Target, a translational machinery protein: MSFFHAVLLIDHHTAKILQFDAKQVEIETVFEKTLHTRQHNSEVRTEHEFFTEVCNALDGITEILVVGSHMAQADFRRNIEKHHAAVAKRVVGWETVDHPTDAQLVAFARHYFAEHEREAQSPPAE

Starting antibody Fv (heavy chain H: and light chain L:, each numbered sequentially): VH: EVQLVQSGAEVKKPGESLKISCKGSGYTFSEYGVGWVRQMPGKGLEWMGMILLPFGFLYYSEKFKVQVTISADKSISTAYLQWSSLKASDTAMYYCARGGVFPWSPLDYWGQGTLVTVSS VL: DIVMTQTPLSLSVTPGQPASISCRSSQSLVDVNGNRRLHWYLQKPGQSPQLLIYEASKRFSGVPDRFSGSGSGTDFTLKISRVEAEDVGVYYCMQAAQVPSTFGQGTKVEIK

The predicted pose of the binder on its target:
């Protein structure tokens, strides 16, 4: 079951995907996997495989907020713009938050999507 | 109307602790952020950090991260800036300002400032 | 940290004439949605700073329309179409695109 909104907390080793609506929050964690199935590791291939799994976990989500370190966001953005255009089009924002709890992250994301929705409509007169 | 009222001027000696306050009124304090800005005598503005009250997020400039503590008490609509051990180089004007619910929000309303003087 | 550079650092203006202040950043201040995370403040002599322009070009409540902001990317401008005596003070840009937020050095505006 896929929700309309998700927030993705990403670094280079883990990704936490919190899908939610007004009442429910569902959490999925994607871990970086080793490439020990081959004799050699390729850092580029390992990162690409990790980001592909993250994108697969985001399948069906309409609006995505990406949260993470500056570097993790930049690398993820570069990857999805090149390799996962459908996911890239669903990302509505990129933000940095220092060590959030799940509850803090969902609260932040709810406010973020509410503001995004207002901006997508004509702004009220000031 | 939105107001931020800061505690009064302080004269301290090096090594002493200090906690200055910033009380918000005329708005729902817990729905906004509070930023802190330092201005050394004759110098420009320096962003020190902020607290986003709806989320409990704390942000610090690296320069100030270990030197001060930012906190708030929502029940009395008050934010704080605190030193455990003042230095003479902490002599400055300190402003609090209201931010929005997000870190990219402008600092829209400012307190009157608290002058802190630290001298031997 | 994003470095903010203002030019000029000082500006002397004849009353009624225009003034222009430049603010440049070491990185783009434009987010994925096209929002420009650049704000302008005025600190009049002996006063707290006050917000003038937010999001590069939006005037804060009560700010006269002689103040306007423009720019995108790394290059932003504050313009005063007709400087008045009450406009004297130090003008600061501040980026809020990346934590920590950072101010420019300030531009002192004086009347000739």
């Amino acid at each position: 079951m896929s929700f309309f909104h998700a927030v993705l907390l990403i670094d280079h080793h883990t990704a936490k995907i919190l899908q939610f609506d007004a009442k429910q929050v569902e959490i999925e964690t994607v871990f970086e996997k080793t490439l020990h199935t081959r004799q050699h590791n390729s850092e580029v291939r390992t990162e690409h495989e990790f980001f592909t799994e993250v994108c697969n976990a985001l399948d069906g989500i309409t609006e995505i907020l990406v949260v993470g370190s500056h570097m993790a966001q930049a690398d993820f953005r570069r990857n999805i713009e090149k390799h996962h255009a459908a996911v890239a089009k669903r990302v509505v924002g990129w933000e940095t938050v220092d060590h959030p709890t799940d509850a803090q992250l969902v609260a932040f994301a709810r406010h973020y999507f509410a503001e995004h929705e207002r901006e997508a409509q004509s702004p009220p007169a000031e | 109307e939105v107001q931020l009222v800061q505690s009064g001027a302080e004269v301290k000696k090096p090594g002493e602790s200090l906690k200055i306050s910033c009380k918000g009124s005329g708005y729902t304090f817990s729905e906004y952020g509070v930023g802190w800005v330092r201005q050394m005598p004759g110098k420009g503005l320096e962003w020190m950090g902020m607290i986003l009250l709806p989320f409990g997020f704390l942000y610090y400039s690296e320069k100030f991260k270990v030197q001060v503590t930012i906190s708030a008490d929502k029940s009395i609509s008050t934010a704080y800036l605190q030193w455990s051990s003042l230095k003479a180089s902490d002599t400055a004007m300190y402003y609090c300002a209201r931010g929005g619910v997000f870190p990219w929000s402008p600092l829209d309303y400012w307190g009157q400032g608290t002058l802190v003087t630290v001298s031997s | 940290d994003i470095v903010m550079t203002q030019t000029p650092l000082s500006l002397s203006v004849t009353p009624g004439q225009p003034a222009s202040i430049s603010c440049r950043s070491s990185q783009s201040l434009v987010d994925v949605n096209g929002n420009r995370r650049l704000h302008w403040y005025l600190q009049k002599p002996g006063q707290s700073p006050q917000l003038l322009i937010y999001e590069a070009s939006k005037r804060f409540s009560g700010v006269p329309d002689r103040f306007s902001g423009s720019g995108s990317g790394t290059d932003f401008t504050l313009k005063i179409s007709r400087v008045e005596a009450e406009d004297v003070g130090v003008y600061y840009c501040m980026q809020a695109a990346q934590v920590p937020s950072t101010f420019g050095q300030g531009t002192k505006v004086e009347i000739k």

All structures and binding changes here are predictions, not measurements.

## Variant 1

H:F57S with L:S61Y is flagged as a predicted affinity loss. CDR-H2 gives up an aromatic ring and CDR-L2 gains one, but neither design docks reliably, so contacts cannot explain the result. The starting design remains the parent, the best so far on which each variant is built.

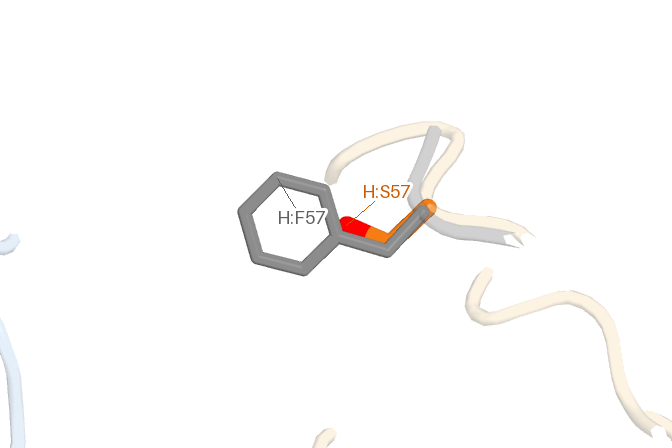
H:F57S, old binder overlaid on the new pose, with the old side chain gray and the new orange; target residues, blue elsewhere, are too distant to draw. Only one of the repeated predictions is pictured each time, with dashes for its possible hydrogen bonds; some don't hold up in repeat predictions, and the text doesn't count them.

## Variant 2

For H:F55S with H:F57K, the computed consequence for complex formation is a loss. Two CDR-H2 phenylalanines become polar, which may remove useful hydrophobic surface, though the pose remains uncertain.

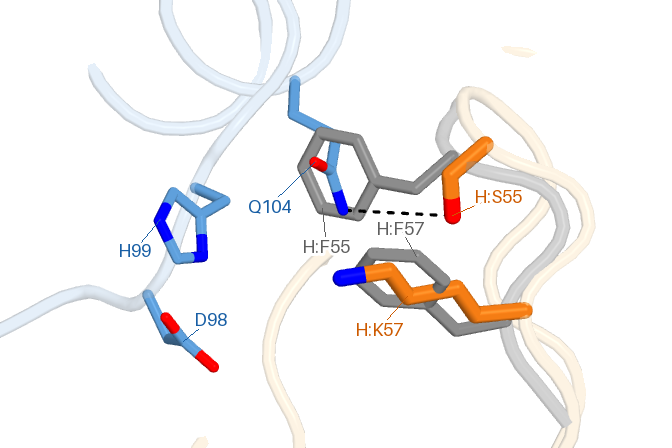
H:F55S and H:F57K near target Asp98, His99 and Gln104, old binder overlaid on the new pose.

## Variant 3

With H:F55D, H:G56H and H:F102L, predicted binding worsens. CDR-H2 gains an acid and loses a flexible glycine, while CDR-H3 trades a ring for a branched chain. No dependable pose shows which substitution matters.

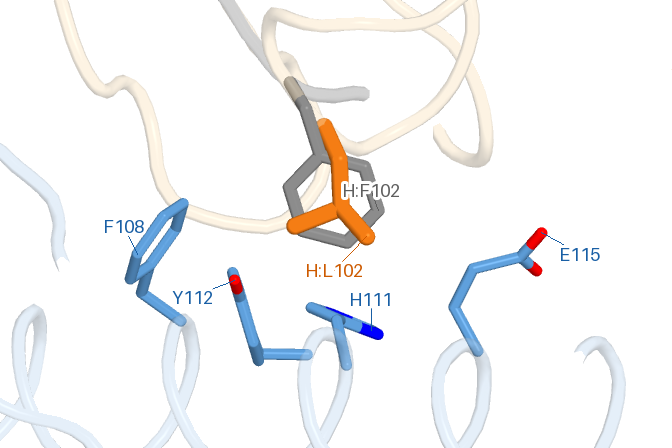
H:F102L beside target Phe108, His111, Tyr112 and Glu115.

## Variant 4

On substituting H:F102Y and H:W104Y, modelled binding goes down. Both CDR-H3 positions stay aromatic and gain a hydroxyl. Docking is still too uncertain to suggest a cause.

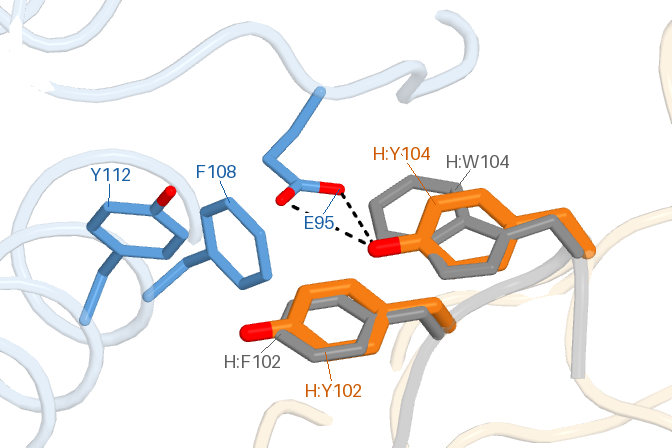
H:F102Y and H:W104Y near target Glu95, Phe108 and Tyr112, old binder overlaid on the new pose.

## Variant 5

The combination of H:F55W, H:G56M, H:F57T and L:S61R is predicted to be unfavorable for binding. Reshaping CDR-H2 and adding a positive charge to CDR-L2 yields no settled pose to interpret. The starting design is still the parent.

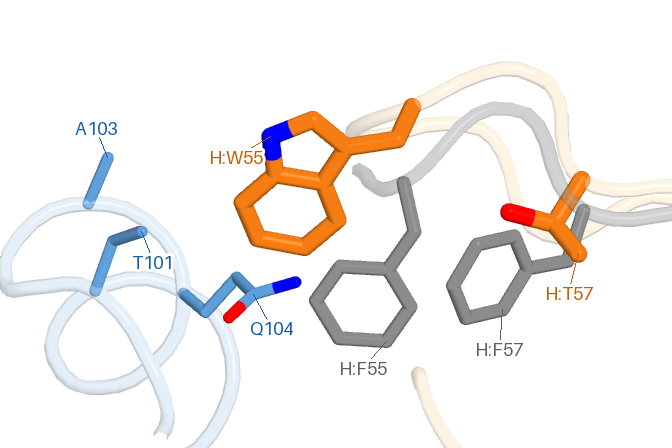
H:F55W and H:F57T near target Thr101, Ala103 and Gln104, old binder overlaid on the new pose.

## Variant 6

After H:P103R and L:N33R, the binder is expected to bind tighter. A defined pose appears: H:Arg103 in CDR-H3 forms a salt bridge with Glu95 on a target strand, and L:Arg33 in CDR-L1 lies against and hydrogen-bonds to His116 on a target helix. These separate polar anchors may fix the orientation, though their contributions are not isolated. This variant becomes the parent.

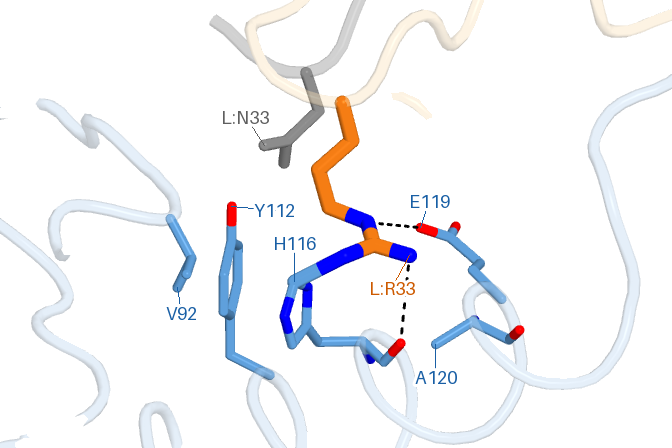
L:N33R among target Val92, Tyr112, His116, Glu119 and Ala120.

## Variant 7

H:P54I, H:V101P, H:W104Y and L:R33N together register a predicted affinity loss. H:Ile54 gains contact with target His111, but H:Pro101 loses the contact valine made there. H:Tyr104 still meets target Tyr112. L:Asn33 stays against target His116 but hydrogen-bonds to the Val92 backbone instead. L:Glu55 also approaches target Glu119, so repulsion between acids may contribute.

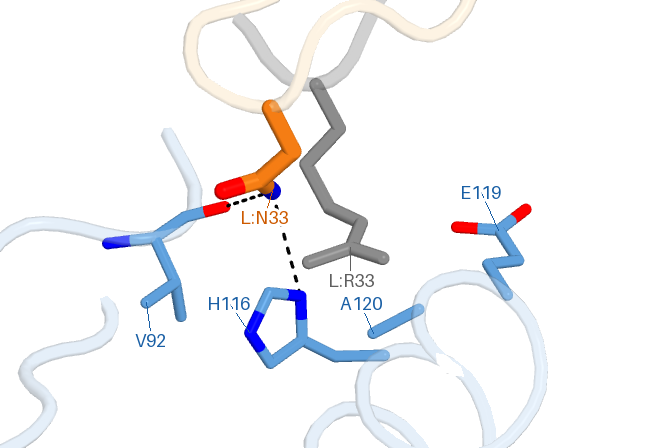
L:R33N with target Val92, His116, Glu119 and Ala120.

## Variant 8

H:S30T, H:F102L, L:V32S and L:R33N make essentially no difference to computed complex formation. H:Leu102 keeps target Phe108 and Glu115 but loses His111 and Tyr112. L:Ser32 only grazes target Val92, and H:Thr30 stays off the interface. Possibly in compensation, L:Asn33 hydrogen-bonds to both side chain and backbone of target His116, and L:Asn35 meets target Glu119. L:Arg33 thus seems replaceable in this setting. The parent is retained.

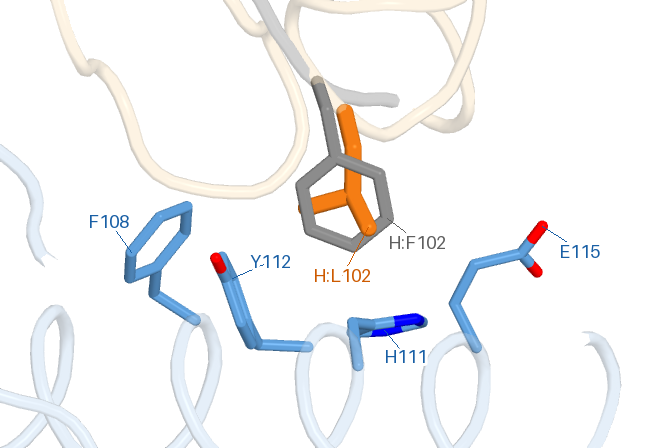
H:F102L with target Phe108, His111, Tyr112 and Glu115.

## Variant 9

With L:V30L, L:V32L and L:K58R, predicted binding improves. L:Val32 rested against target Val92, whereas leucine brushes Val91 through Trp94. L:Arg58 in CDR-L2 skims target Ser122 through Ala125, where lysine made no lasting contact, and L:Leu30 remains unengaged. These faint contacts do not explain the gain, especially as L:Asp31 moves near the like-charged target Glu119. All three substitutions carry forward.

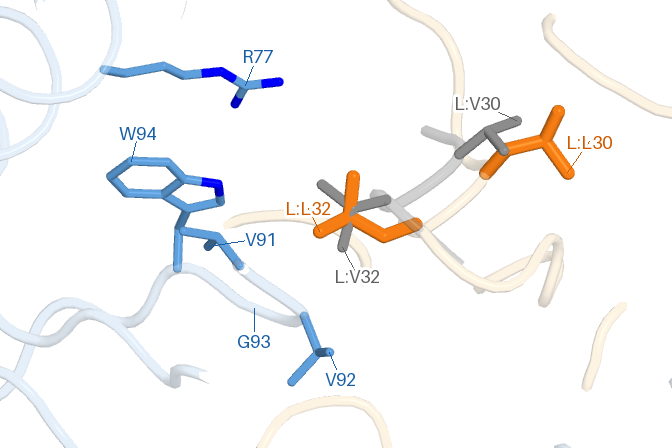
L:V32L and L:V30L near target Arg77 and Val91 through Trp94.

## Variant 10

On substituting H:F102M, L:L32G, L:G34A and L:R36F, modelled binding goes up. The pose shifts, with the flexible H:Met102 keeping target Phe108, His111 and Tyr112 but leaving Glu115. L:Phe36 lies against target Glu119 and Ser122, replacing arginine's hydrogen bond to the Ala125 backbone. L:Gly32 and L:Ala34 give up marginal contacts.

L:Glu55 gains a salt bridge to target Arg118, although L:Arg58 also nears that positive charge. Target Glu119 loses its hydrogen bond from L:Asn35, but is clear of L:Asp31 and pairs with L:Arg33. Better charge matching may underlie the gain, which cannot be assigned to one substitution. This variant becomes the parent.

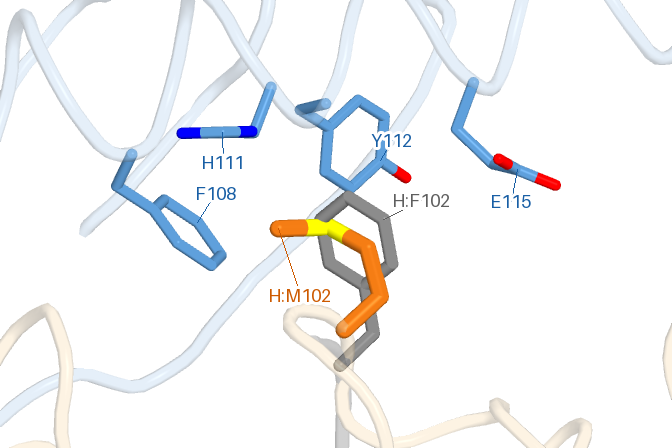
H:F102M with target Phe108, His111, Tyr112 and Glu115.

## Variant 11

H:W104Y, L:R33N and L:F36R are flagged as a predicted affinity loss. In a shifted pose, H:Tyr104 keeps target Glu115 but loses Tyr112. L:Asn33 hydrogen-bonds to target Tyr112, replacing arginine's hold on His116 and Glu119, while L:Arg36 only grazes target Pro124. The salt bridge from L:Glu55 to target Arg118 also breaks, so the cost is probably shared.

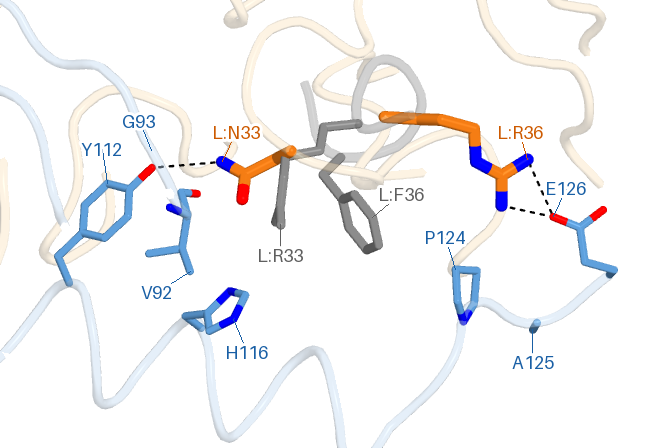
L:R33N and L:F36R near target Tyr112, His116 and Pro124, old binder overlaid on the new pose.

## Variant 12

For H:M102F, L:R33N and L:F36R, the computed effect on complex formation is a loss. H:Phe102 keeps methionine's contacts and adds target Glu115. However, L:Asn33 offers only a hydrogen bond to target Glu119, L:Arg36 leaves target Glu119 and Ser122, and L:Glu55 again loses its salt bridge. The light-chain substitutions look the likelier cause.

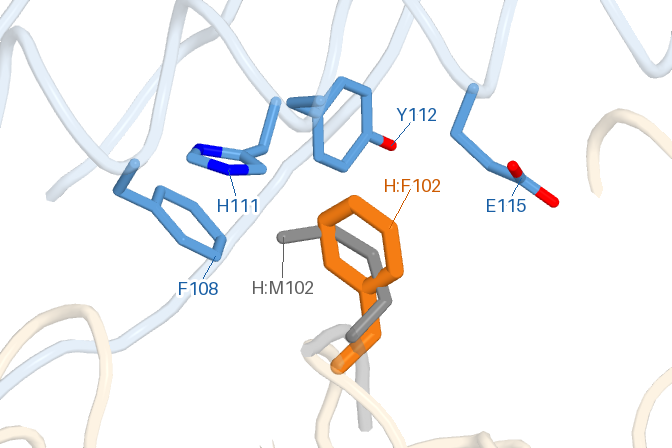
H:M102F with target Phe108, His111, Tyr112 and Glu115.

## Variant 13

The combination of H:F57H, H:Y59R and H:R103K is predicted to be strongly unfavorable for binding. No reliable pose remains. In the parent, H:Phe57 nestles against target Val97, Pro100, Gln104 and Phe108, H:Tyr59 skirts that patch, and H:Arg103 pairs with target Glu95. Polar replacements may suit the largely hydrophobic patch poorly, and lysine keeps arginine's charge without its hydrogen-bonding geometry. These effects cannot be separated.

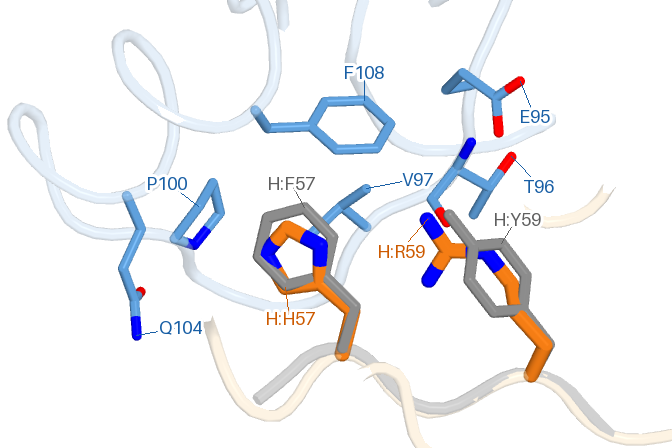
H:F57H and H:Y59R near target Glu95, Val97, Pro100 and Phe108, variant overlaid on the parent's pose.

## Variant 14

After H:P54R, H:W104P, L:R33N and L:R58K, the binder is expected to bind more loosely. H:Pro104 loses tryptophan's contacts with target Tyr112 and Glu115. The pose shifts: L:Asn33 moves to target Trp94, L:Phe36 disengages, and L:Arg37 loses its salt bridge to target Glu119. A hydrogen bond from H:Arg54 to target His111, other new CDR-H2 contacts and removal of L:Arg58 from beside target Arg118 apparently do not compensate.

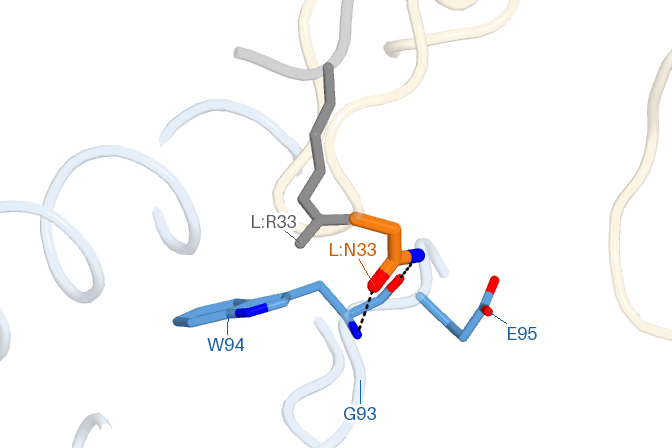
L:R33N near target Gly93, Trp94 and Glu95, old binder overlaid on the new pose.

## Variant 15

H:R103P, L:R33N and L:F36R register a large predicted affinity loss. H:Pro103 touches target Phe108 but cannot form the salt bridge to Glu95. L:Asn33 loses target His116 and hydrogen-bonds to Glu119, whose backbone L:Arg36 now binds. Several backbone hydrogen bonds also appear elsewhere. Variants 11 and 12 share these light-chain substitutions and lose less, which suggests that removing H:Arg103 accounts for the extra cost.

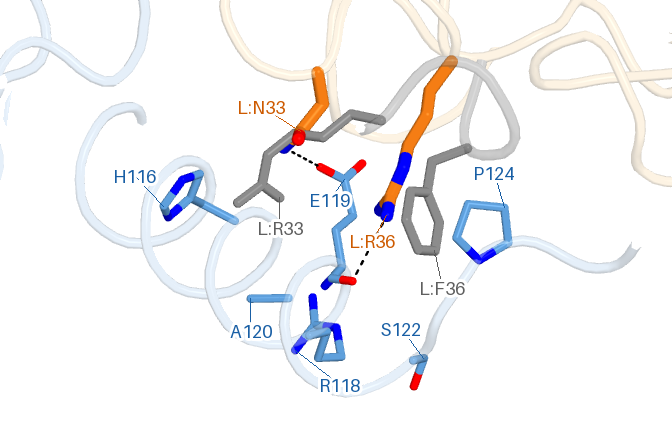
L:F36R and L:R33N near target His116, Glu119, Ser122 and Pro124.

## Variant 16

With H:W104F, L:R33N and L:F36R, predicted binding worsens. H:Phe104 preserves contact with target Tyr112 and Glu115. L:Asn33 hydrogen-bonds to target Glu119, and L:Arg36 to the target backbone at Glu119 and Ser122. These bonds apparently cannot replace the lost contact with target His116 and the salt bridges of L:Arg33 and L:Glu55, though the smaller ring may also matter.

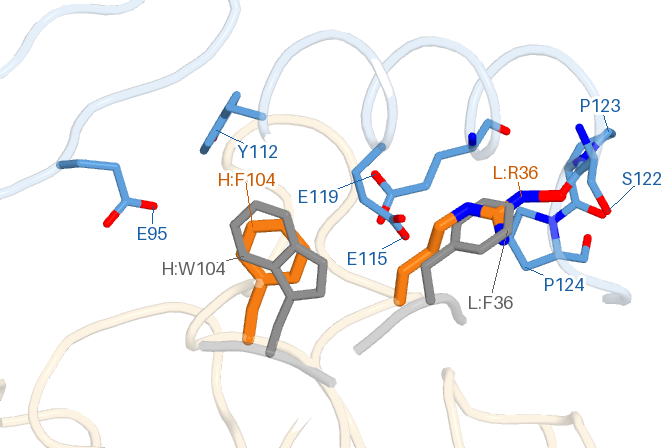
L:F36R and H:W104F near target Tyr112, Glu115, Glu119 and Ser122.

## The best design

Variant 10 is the best overall, with far better predicted binding than the start and a moderately confident interface. It carries H:F102M, H:P103R, L:V30L, L:V32G, L:N33R, L:G34A, L:R36F and L:K58R.

Final sequence: VH: EVQLVQSGAEVKKPGESLKISCKGSGYTFSEYGVGWVRQMPGKGLEWMGMILLPFGFLYYSEKFKVQVTISADKSISTAYLQWSSLKASDTAMYYCARGGVMRWSPLDYWGQGTLVTVSS VL: DIVMTQTPLSLSVTPGQPASISCRSSQSLLDGRANFRLHWYLQKPGQSPQLLIYEASRRFSGVPDRFSGSGSGTDFTLKISRVEAEDVGVYYCMQAAQVPSTFGQGTKVEIK

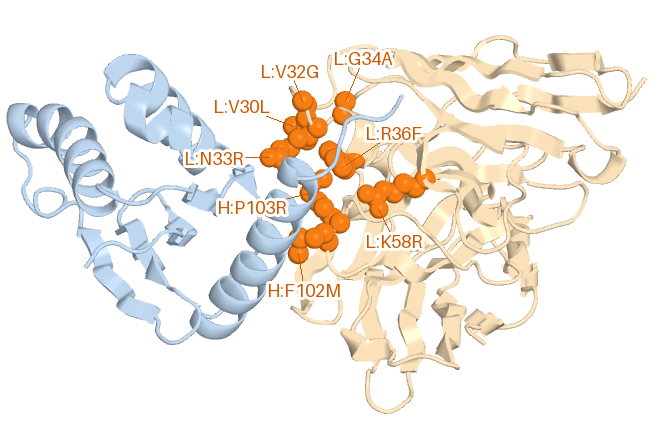
The final complex, target pale blue and binder pale orange, with side chains that differ from the start as orange spheres.

## What this target wants

The predictions favor hydrophobic heavy-chain side chains along the target helix from Gln104 to Glu115. H:Phe55 covers target Ala107, Phe108 and His111, while H:Phe57 extends to target Val97 and Pro100. H:Val101, H:Met102 and H:Trp104 meet the helix's aromatic residues. Methionine's advantage over phenylalanine at H:102 is not established.

Around this core, they favor complementary charges. The best supported is H:Arg103 opposite target Glu95. L:Arg33 and L:Arg37 pair with target Glu119, and L:Glu55 with target Arg118. L:Arg33 also holds target His116, and is best kept together with the aromatic L:Phe36, since every variant reverting both is predicted to bind less well.

The predictions argue against polar replacements for the CDR-H2 phenylalanines, proline at H:101, H:103 or H:104, and smaller side chains at H:104. Each was tried only alongside other substitutions, so these cautions are inferred from combinations.